# Designing an antibody Fv against a DjlA N-terminal domain protein

The target is a co-chaperone DjlA N-terminal domain-containing protein from Gammaproteobacteria.

Target sequence: MSIASLSGILKIFSGSEPSAEEQAQLAKEVMLMTLARATASDTNIKDIEIEKVREVLLARTGDDFSSSEIRVAANSELYEKAPLDKYLSTSAKQMSSADRVSIAQALAEVIQADGRVSNPEINFFNACVSALGITAAELMGLNGES

Starting Fv, numbered sequentially along each chain: VH: QVQLQESGAELVRPGASVKLSCKASGYTSTRDIFNWVKQRPGQGLEWIGNINTSNGKTNYNQKFKDKATLTVDKSSNTAYIQLSSPTSEDSAVYYCTRLLRLVDYWGQGTTLTVSA VL: DIQLTQSPALMSASPGEKVTMTCSASSSDIVIYWYQQKPRSSPKPWIYLTSKLASGVPARFSGSGSGTSYSLTISSMEAEDAATYYCQQGSDYPHTFGGGTKLELK

Here is the predicted structure of the unmutated complex.
Amino acid sequence: MSIASLSGILKIFSGSEPSAEEQAQLAKEVMLMTLARATASDTNIKDIEIEKVREVLLARTGDDFSSSEIRVAANSELYEKAPLDKYLSTSAKQMSSADRVSIAQALAEVIQADGRVSNPEINFFNACVSALGITAAELMGLNGES
Amino acid sequence: QVQLQESGAELVRPGASVKLSCKASGYTSTRDIFNWVKQRPGQGLEWIGNINTSNGKTNYNQKFKDKATLTVDKSSNTAYIQLSSPTSEDSAVYYCTRLLRLVDYWGQGTTLTVSA
Amino acid sequence: DIQLTQSPALMSASPGEKVTMTCSASSSDIVIYWYQQKPRSSPKPWIYLTSKLASGVPARFSGSGSGTSYSLTISSMEAEDAATYYCQQGSDYPHTFGGGTKLELK
């Protein structure tokens, strides 16, 4: 599994819409980066465990990311040039509504894993949802009929 | 559409153990949390505890730790609460709720009446 | 245990009125859920994560708050909004509920 720089991927696809296969790969990478970032120590989110992130990623992407791959993603050098909110907002332009909602669903599953929900987790969730351009109507459908 | 179907109303004698069930249908996930909540007539809501469907791990409200036992059958996607040695104070509506993507969905409730 | 105090316990409102009810917590940094319950019915998810509307909830509802003070607001009362509303915190064990606010149509 490659956690290649997304600035390189976005540079390749700037000015044109990615294919369905490219969109699927981008969605997997954005999901990895988002969930992994929730485990970073500087996010002030102490209840999220890397093993739960692995479980959700395997279930939703089919790929079994190792704990070391998740830690690398969480602390990616990308964030020196493009903080998570900018990375997500830029990536969102290349993803479908369904893919962006799927990332929010994955994050919700990670956050709820121990049956409790903290304010730092909600602040992170809200920041990600906003950066991904997910609308209030789409959030109402987060657990809806799809 | 997540739906929770709870077992029917029960009338039991004091001391006769009772087991109530809650079956989830529609969208389901083995990683979800089932909660149980008690509501006595004219009273508020009390959280009894929860169970994680993926590993069976439980958390109990200390008030109920010697009263309630929570279990789950993953193959039927059914959660259970067993109440030991029921007394009239256990007469209530028992709700199951399911935590699904940060929202708790509620079953219709099971009325338990413990006779005198 | 985190205690939640809802106020008022009982209120009434005419159609079209703005309604605000509150949920005060004994501890800060919690996440509040709101449920609507009508007679002979189970509570329904109404507002989750303090401010987000559950599926099917009309846009006239909103939730807000931080620290120890949270509120549910109806911008314009409708007859079907008459119900009892409960707040719940899901941030710490045991999870706890407020005592409810019964909203009646005037």
């Amino acid at each position: 599994m490659s956690i290649a720089s997304l600035s390189g991927i976005l540079k390749i696809f700037s000015g044109s819409e990615p294919s369905a296969e490219e969109q699927a790969q981008l969605a997997k990478e954005v999901m990895l980066m988002t969930l992994a970032r929730a485990t970073a120590s500087d996010t002030n989110i102490k209840d999220i465990e890397i093993e739960k992130v692995r479980e959700v990623l395997l279930a939703r992407t089919g790929d079994d990311f190792s704990s070391s791959e998740i830690r690398v993603a969480a602390n990616s050098e990308l964030y020196e040039k493009a903080p998570l909110d900018k990375y997500l907002s830029t990536s969102a332009k290349q993803m479908s509504s369904a893919d962006r909602v799927s990332i929010a669903q994955a994050l919700a599953e990670v956050i709820q894993a121990d049956g409790r929900v903290s304010n730092p987790e909600i602040n992170f969730f809200n920041a990600c949802v906003s950066a991904l351009g997910i609308t209030a109507a789409e959030l109402m459908g987060l657990n809806g009929e799809s | 559409q997540v739906q929770l179907q709870e077992s029917g109303a029960e009338l039991v004698r004091p001391g006769a153990s009772v087991k109530l069930s809650c079956k989830a249908s529609g969208y389901t996930s083995t990683r979800d949390i089932f909660n149980w909540v008690k509501q006595r007539p004219g009273q508020g809501l009390e959280w009894i505890g929860n169970i994680n469907t993926s590993n069976g791990k439980t958390n109990y409200n200390q008030k109920f730790k010697d009263k309630a036992t929570l279990t789950v059958d993953k193959s039927s996607n059914t959660a259970y609460i067993q109440l030991s040695s029921p007394t009239s104070e256990d007469s209530a509506v028992y709700y199951c709720t399911r935590l699904l993507r940060l929202v708790d969905y509620w079953g219709q409730g099971t009325t338990l009446t413990v006779s005198a | 245990d985190i205690q939640l105090t809802q106020s008022p316990a009982l209120m009434s409102a005419s159609p079209g009125e703005k309604v605000t009810m509150t949920c005060s917590a004994s501890s800060s940094d919690i996440v509040i859920y709101w449920y609507q319950q009508k007679p002979r019915s189970s509570p329904k998810p109404w507002i989750y994560l303090t401010s987000k509307l559950a599926s099917g909830v009309p846009a006239r509802f909103s939730g807000s708050g931080s620290g120890t003070s949270y509120s549910l607001t109806i911008s314009s009362m409708e007859a079907e909004d008459a119900a009892t509303y409960y707040c719940q915190q899901g941030s710490d064990y045991p999870h706890t509920f407020g005592g409810g606010t019964k909203l009646e149509l005037k």

Nothing here was measured in an experiment, so every structure and every effect on binding is a computational prediction.

## Round 1

The first swaps are heavy-chain Leu100Ala in CDR-H3 and light-chain Tyr48Met in the framework. Leu100 makes a backbone hydrogen bond to the target's Asn143, while Tyr48 grazes its Leu139.

The modelled interaction gets much weaker, and no reliable binding pose emerges. Both swaps remove bulk that may support the loops, but their effects cannot be separated. The starting design remains the current lead.

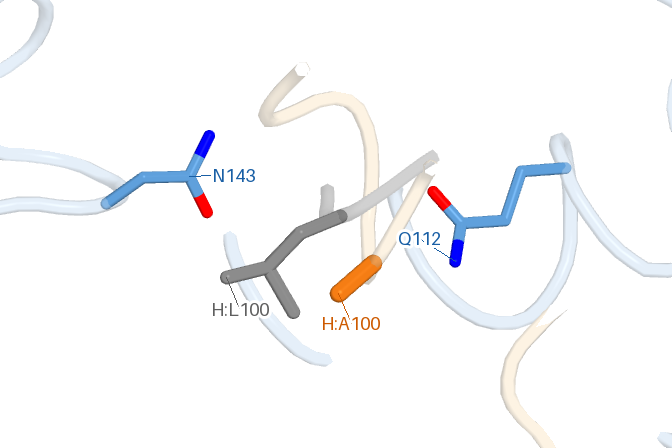
Heavy-chain Leu100Ala near target Gln112 and Asn143, overlaid on the earlier pose, with the old side chain gray, the new one orange and target residues blue. Here and below, any dashes link polar atoms that lie close in one sampled model; the discussion ignores those that don't recur across predictions.

## Round 2

Light-chain Ile30Val shortens a CDR-L1 residue whose backbone hydrogen-bonds to the target's Asn119.

Predicted affinity is higher, and this variant becomes the current lead. Valine keeps the bond, as expected of a main-chain contact, while light-chain Lys52 stops packing against target Phe125. These contacts do not explain the gain.

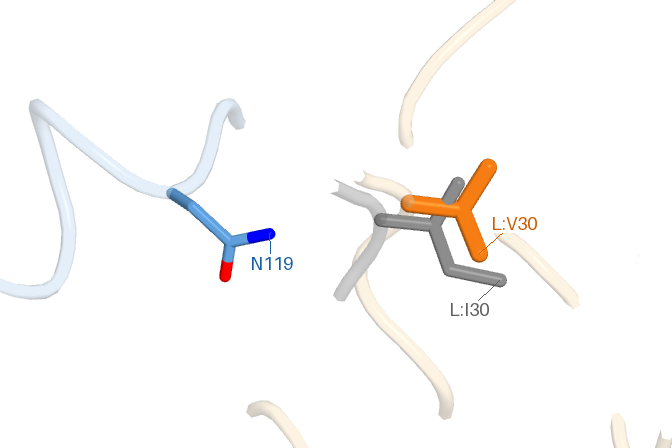
Light-chain Ile30Val beside target Asn119.

## Round 3

Heavy-chain Leu100Tyr puts an aromatic ring where leucine now only brushes the target's Gln112 and Asn143.

The swap is predicted to be deleterious and is dropped. Tyrosine skims Gln112 alone, so the larger side chain apparently finds nothing useful to rest against.

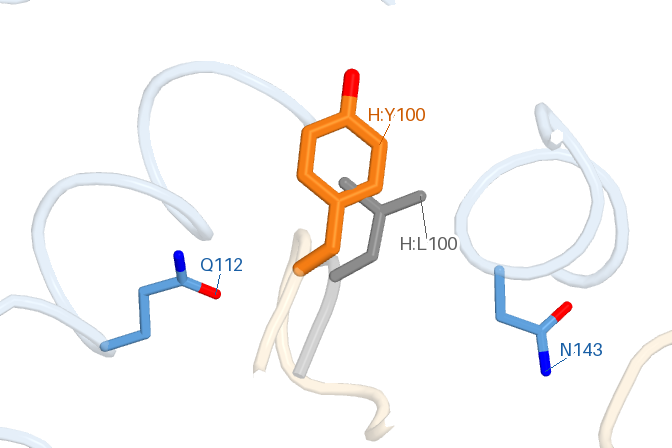
Heavy-chain Leu100Tyr with target Gln112 and Asn143.

## Round 4

Heavy-chain Gly26Leu in CDR-H1 comes with heavy-chain Leu100Pro. Gly26 lies at the fringe of target Glu145, and Leu100 lightly touches target Gln112 and Asn143.

The pair is predicted to bind worse than the current lead. Leu26 finds no stable contact. Pro100 packs against target Gly115, but heavy-chain Leu99 loses its packing on target Gln112 and heavy-chain Leu102 loses its backbone bond to it. Proline may distort CDR-H3, although replacing the glycine could also matter.

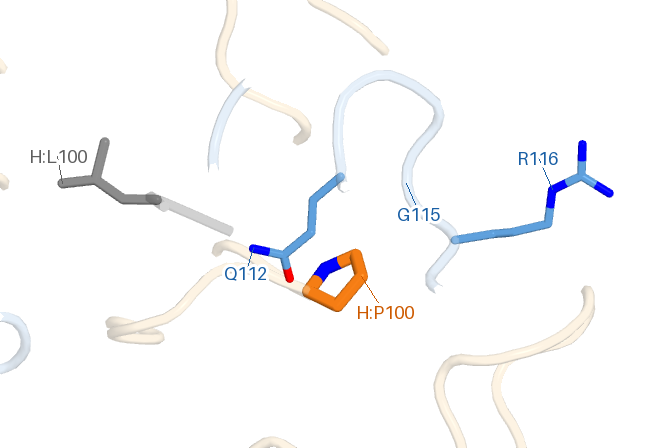
Heavy-chain Leu100Pro with target Gln112, Gly115 and Arg116, the old binder overlaid on the new pose.

## Round 5

Heavy-chain Ile33Val and Arg101Ile go in together. Ile33, in CDR-H1, skims target residues Gln112 to Gly115. Arg101, in CDR-H3, packs against the target's Gln105, Ala108 and Leu142, forms a salt bridge with Glu109 and makes a backbone bond to Gln112, though it also sits near the like-charged Arg60.

The calculation strongly disfavors the pair and yields no trustworthy pose, so the current lead stands. A short, branched isoleucine may be unable to cover the surface that arginine spans, but Val33 may share the blame.

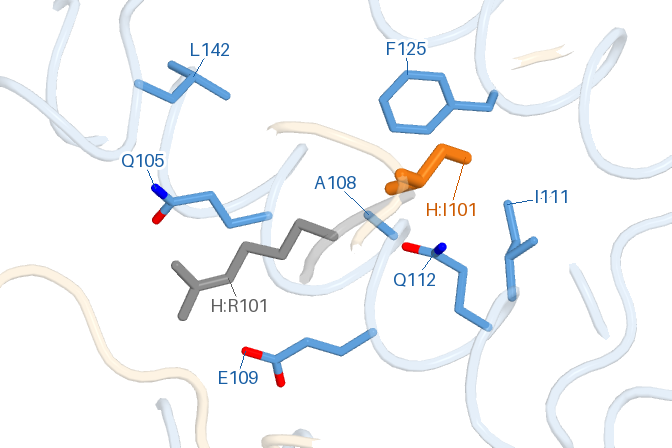
Heavy-chain Arg101Ile amid target Gln105, Ala108, Glu109, Gln112 and Leu142.

## Round 6

This round combines heavy-chain Tyr27Leu, Ile33Leu and Val103Ile. Tyr27 in CDR-H1 rests on target Glu145, Ile33 grazes the target's Gln112 to Gly115, and Val103 in CDR-H3 just reaches target Asn143.

The set is predicted to be neutral and is not kept. Leu27 has no lasting contact, Leu33 grazes the same stretch, and Ile103 brushes target Met140. These peripheral positions seem tolerant of hydrophobic replacements, unless opposing effects cancel.

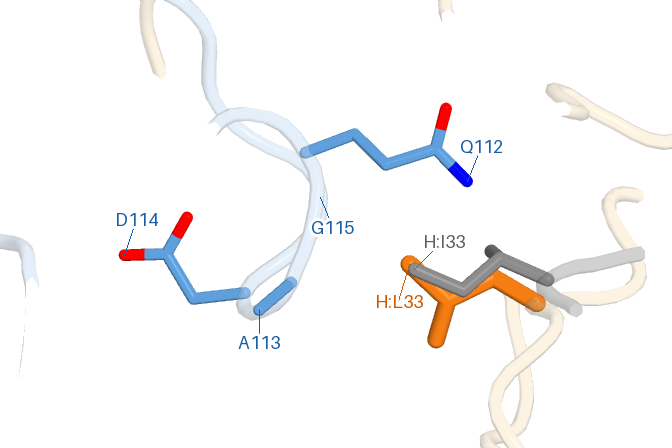
Heavy-chain Ile33Leu alongside target Gln112, Ala113, Asp114 and Gly115.

## Round 7

Light-chain Gly90Asp adds an acidic side chain in CDR-L3, where glycine hydrogen-bonds backbone to backbone with the target's Val117.

Predicted affinity is far lower, with no dependable pose, and the swap is discarded. A carboxylate pressed against hydrophobic Val117 would probably shed water without gaining a charge partner.

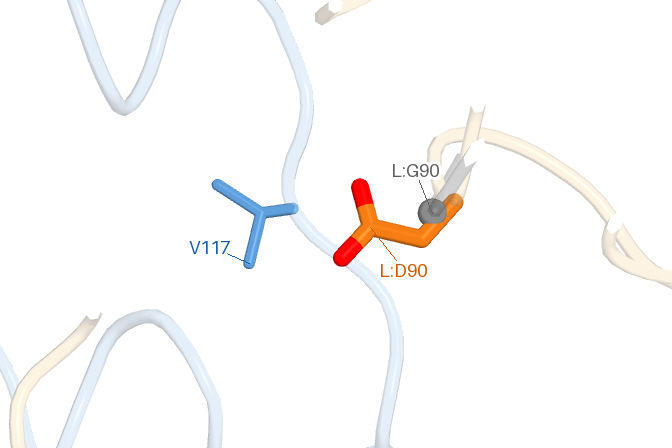
Light-chain Gly90Asp next to target Val117.

## Round 8

Light-chain Tyr93Ser changes a CDR-L3 residue that hydrogen-bonds to the backbone of target Asp114 and lies against target Gly115 and Arg116.

This variant is predicted to bind much worse than the current lead, and its placement becomes uncertain. Serine keeps a hydroxyl but lacks the ring, so it probably can neither reach that backbone nor cover the target loop.

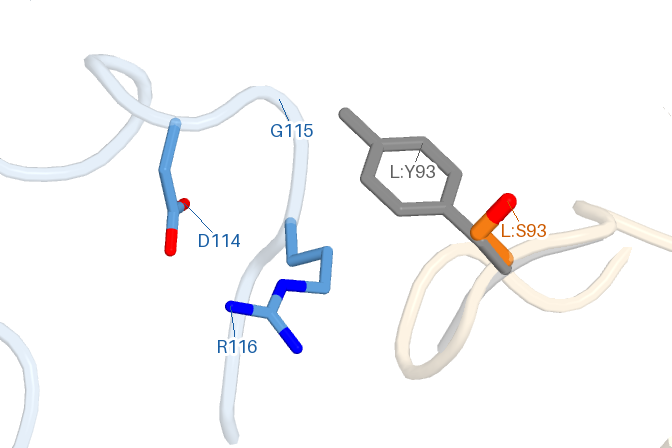
Light-chain Tyr93Ser with target Asp114, Gly115 and Arg116, overlaid on the earlier pose.

## Round 9

Heavy-chain Leu99Phe enlarges a CDR-H3 residue that packs against the target's Gln112.

Predicted affinity is essentially unchanged, and leucine stays. Phe99 keeps that packing, adds a backbone bond to Gln112 and reaches target Val117, while light-chain Val31 loses its own packing on Val117. The ring may simply take over surface that was already covered.

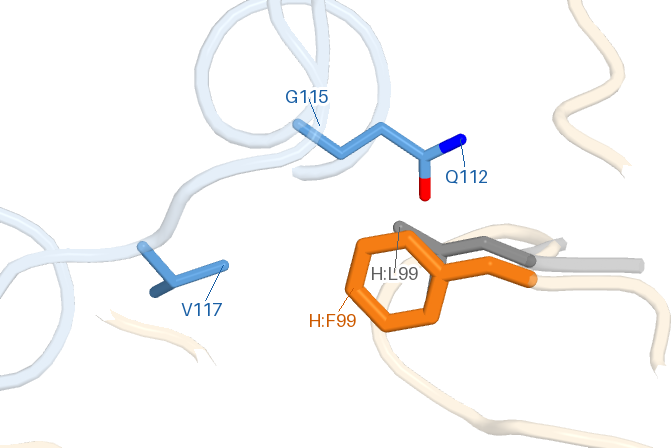
Heavy-chain Leu99Phe with target Gln112, Gly115 and Val117.

## Round 10

Light-chain Val31Ser makes a CDR-L1 position polar. The valine nestles against the target's Val117, Ser118 and Asn119.

The modelled interaction gets far weaker, leaving no convincing pose, and the current lead keeps its valine. The likely reason is that a smaller, polar side chain cannot supply the same snug nonpolar packing against this loop.

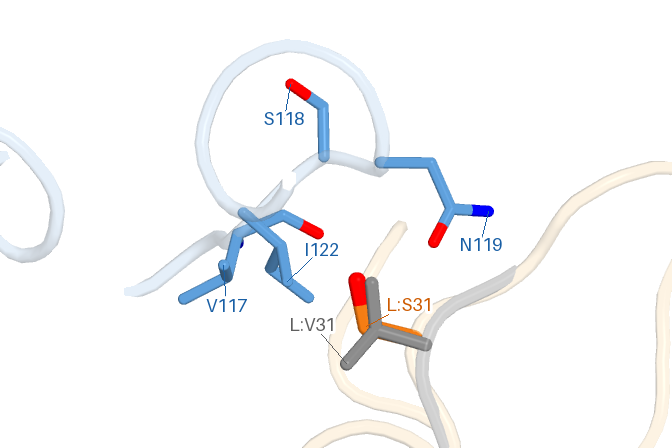
Light-chain Val31Ser with target Val117, Ser118, Asn119 and Ile122, overlaid on the earlier pose.

## Round 11

Heavy-chain Thr28Glu in CDR-H1 is combined with heavy-chain Leu100Asn and Tyr105Thr in CDR-H3. Neither Thr28 nor Tyr105 touches the target consistently, and Leu100 only skirts its Gln112 and Asn143.

The combination is predicted to be strongly deleterious and is set aside without a reliable pose. Such sparse contacts do not explain the loss. Every variant replacing Leu100 has fared worse, which hints at a role in shaping the loop, though only Leu100Tyr was tested alone.

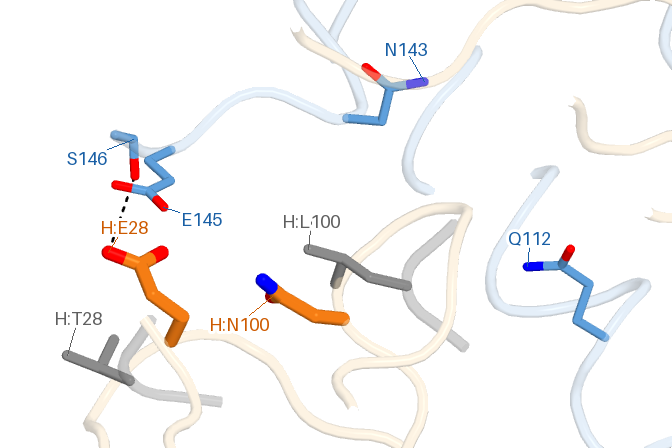
Heavy-chain Leu100Asn and Thr28Glu with target Gln112, Asn143, Glu145 and Ser146.

## Round 12

The swaps are heavy-chain Arg101Tyr and Leu102Pro, plus light-chain Tyr93Glu. Arg101 holds the salt bridge to target Glu109 and the packing around it. Leu102 packs against the target's Ala108, Gln112 and Phe125, with a backbone bond to Gln112, and Tyr93 covers the target's Asp114 to Arg116.

Predicted affinity is much lower, no pose is well supported, and the current lead is retained. Losing Tyr93 was costly by itself in round 8, and proline could disrupt both the backbone and the packing at 102. The result therefore says little about Tyr101.

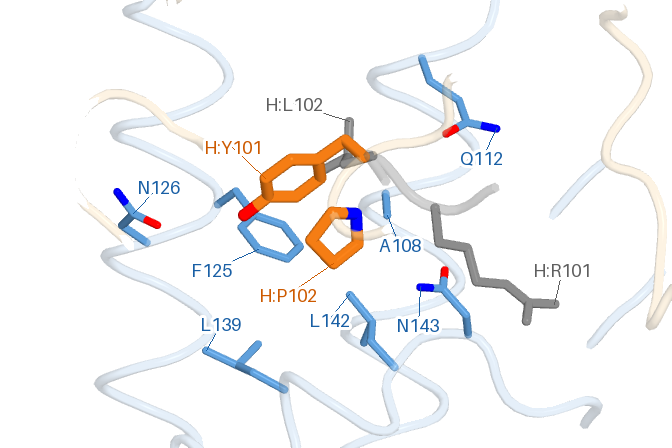
Heavy-chain Arg101Tyr and Leu102Pro near target Ala108, Gln112, Phe125 and Leu142, overlaid on the earlier pose.

## Round 13

Light-chain Leu49Ile in CDR-L2 is paired with light-chain Gly90Asn. Leu49 packs against target Ile122, and Gly90 makes the main-chain bond to target Val117.

The calculation favors the pair, and both swaps enter the current lead. Ile49 reaches target Phe125 as well as Ile122, and Asn90 keeps the bond while packing against Val117. Heavy-chain Ile33 and Leu102 gain packing on target Asp114 and Val117 respectively, although light-chain Lys52 loses its hydrogen bond to target Asn126.

Neither swap can claim the gain alone. Still, asparagine is about the size of aspartate, which suggests that charge was the problem in round 7.

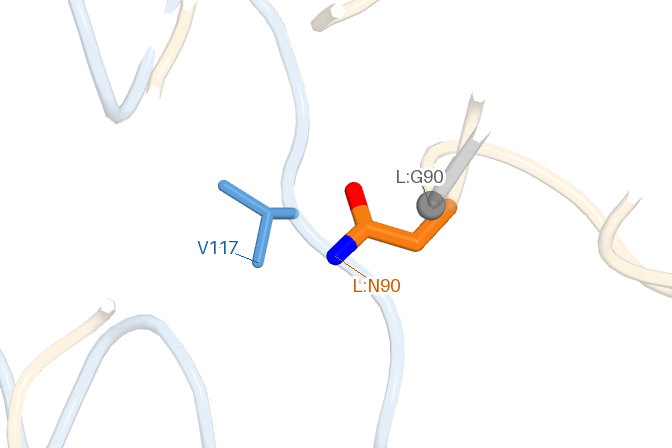
Light-chain Gly90Asn beside target Val117.

## Round 14

Heavy-chain Val103His introduces a polar ring where valine makes only glancing contact with target Asn143.

The calculation shows no real preference, so valine remains. His103 packs against the target's Leu142 and Asn143, but heavy-chain Leu100 loses its packing on Asn143 and heavy-chain Leu102 its packing on target Ile111. The gains and losses appear to offset each other.

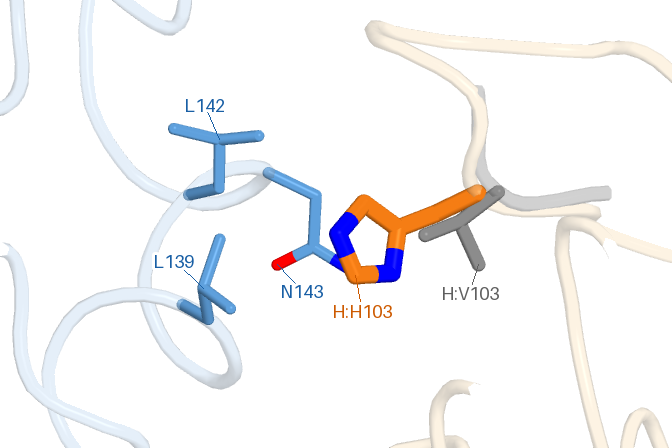
Heavy-chain Val103His with target Leu139, Leu142 and Asn143.

## Round 15

Light-chain Leu53Ile moves the branch point of a CDR-L2 side chain that lightly touches target Met140.

The predicted effect is neutral, and the swap is not carried forward. Isoleucine packs more fully against Met140, but this contact at the edge apparently adds little.

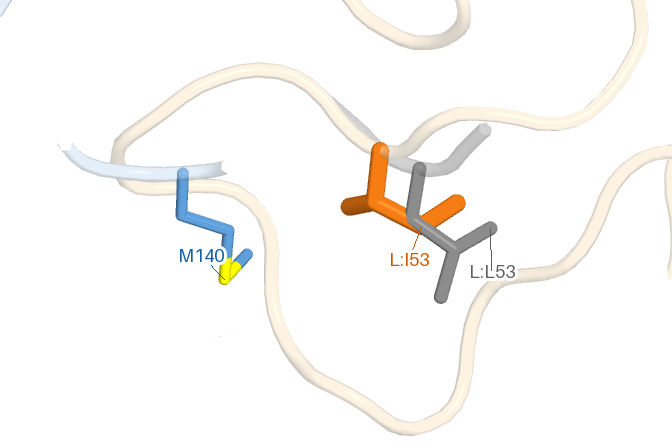
Light-chain Leu53Ile beside target Met140.

## Round 16

Heavy-chain Arg101Leu accompanies light-chain Asn90Leu. Arg101 packs against the target's Gln105 and Ala108, pairs with Glu109, and hydrogen-bonds to Gln112 and the Leu142 backbone. Asn90 both bonds to and packs against target Val117.

The variant is predicted to bind far worse than the current lead, and no credible pose is found. Like isoleucine in round 5, leucine at 101 may lack the reach and polar tip this surface calls for, but Leu90 could also crowd the target loop.

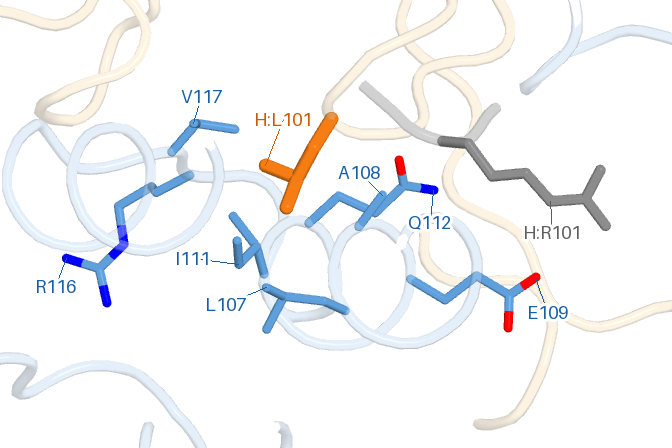
Heavy-chain Arg101Leu among target Ala108, Glu109, Ile111 and Gln112, overlaid on the earlier pose.

## Round 17

Heavy-chain Arg31Ile, Arg101Tyr and Asp104Pro are made together. Arg31 in CDR-H1 now barely reaches target Lys52. Arg101 pairs with target Glu109 and packs against target Gln105 and Ala108, close to the target's positive Arg60. Asp104 in CDR-H3 has no stable target contact.

The modelled interaction gets stronger, and the variant becomes the current lead. Ile31 packs against target Ala113. Tyr101 hydrogen-bonds to the target's Arg60 and spreads over Gln105, Ala108, Glu109, Leu139 and Met140, while Pro104 stays off the target. Heavy-chain Thr30 gains packing on target Ala59 and a hydrogen bond to Glu109. Heavy-chain Leu100 shifts to Met140, and it and heavy-chain Tyr105 leave target Asn143, while heavy-chain Leu102 leaves target Ile111.

The salt bridge is evidently dispensable in this combination. Removing positive charge near the target's Lys52 and Arg60 plausibly helps, and proline may stiffen CDR-H3, but no swap is isolated.

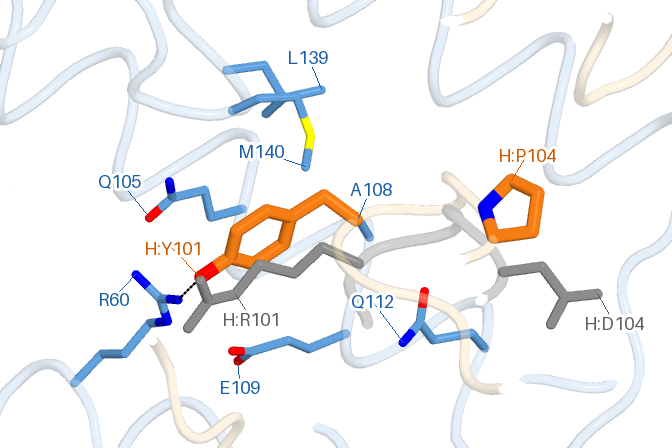
Heavy-chain Arg101Tyr and Asp104Pro with target Arg60, Gln105, Ala108, Glu109, Leu139 and Met140.

## The final design

The round 17 variant is the best overall, with a confidently modelled interface and predicted affinity far higher than at the start. It carries heavy-chain Arg31Ile, Arg101Tyr and Asp104Pro, and light-chain Ile30Val, Leu49Ile and Gly90Asn.

Final sequence: VH: QVQLQESGAELVRPGASVKLSCKASGYTSTIDIFNWVKQRPGQGLEWIGNINTSNGKTNYNQKFKDKATLTVDKSSNTAYIQLSSPTSEDSAVYYCTRLLYLVPYWGQGTTLTVSA VL: DIQLTQSPALMSASPGEKVTMTCSASSSDVVIYWYQQKPRSSPKPWIYITSKLASGVPARFSGSGSGTSYSLTISSMEAEDAATYYCQQNSDYPHTFGGGTKLELK

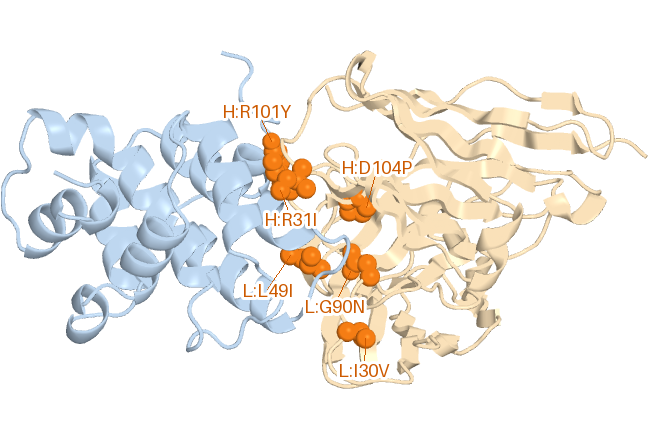
The whole final complex, with the target pale blue, the binder pale orange and side chains that differ from the start as orange spheres.

## What this target wants from a binder

The predictions favor a close grip on the target loop from Asp114 to Asn119, largely through its backbone. The clearest requirements are a tyrosine at light-chain 93 and a compact hydrophobic residue at light-chain 31, since serine at either position alone is very costly. Light-chain Asn90, Ser91 and His95 add hydrogen bonds to this backbone, and light-chain 30 does better as valine than isoleucine.

On the target's helices, the favored design uses hydrophobic side chains: heavy-chain Leu102 against Ala108 and Phe125, heavy-chain Leu99 against Gln112, heavy-chain Ile31 against Ala113, and light-chain Ile49 against Ile122. Heavy-chain 101 appears to suit a long side chain with a polar tip. In the best combination this is tyrosine, which bonds to target Arg60 while heavy-chain Ser29 and Thr30 engage target Glu109.

The calculations argue against a negative charge at light-chain 90 and against replacing heavy-chain Leu100. More tentatively, because these came only in combinations, they disfavor aliphatic residues at heavy-chain 101 and proline at heavy-chain 100 or 102. Extra packing from heavy-chain 99 or 103, or light-chain 53, brings no predicted benefit.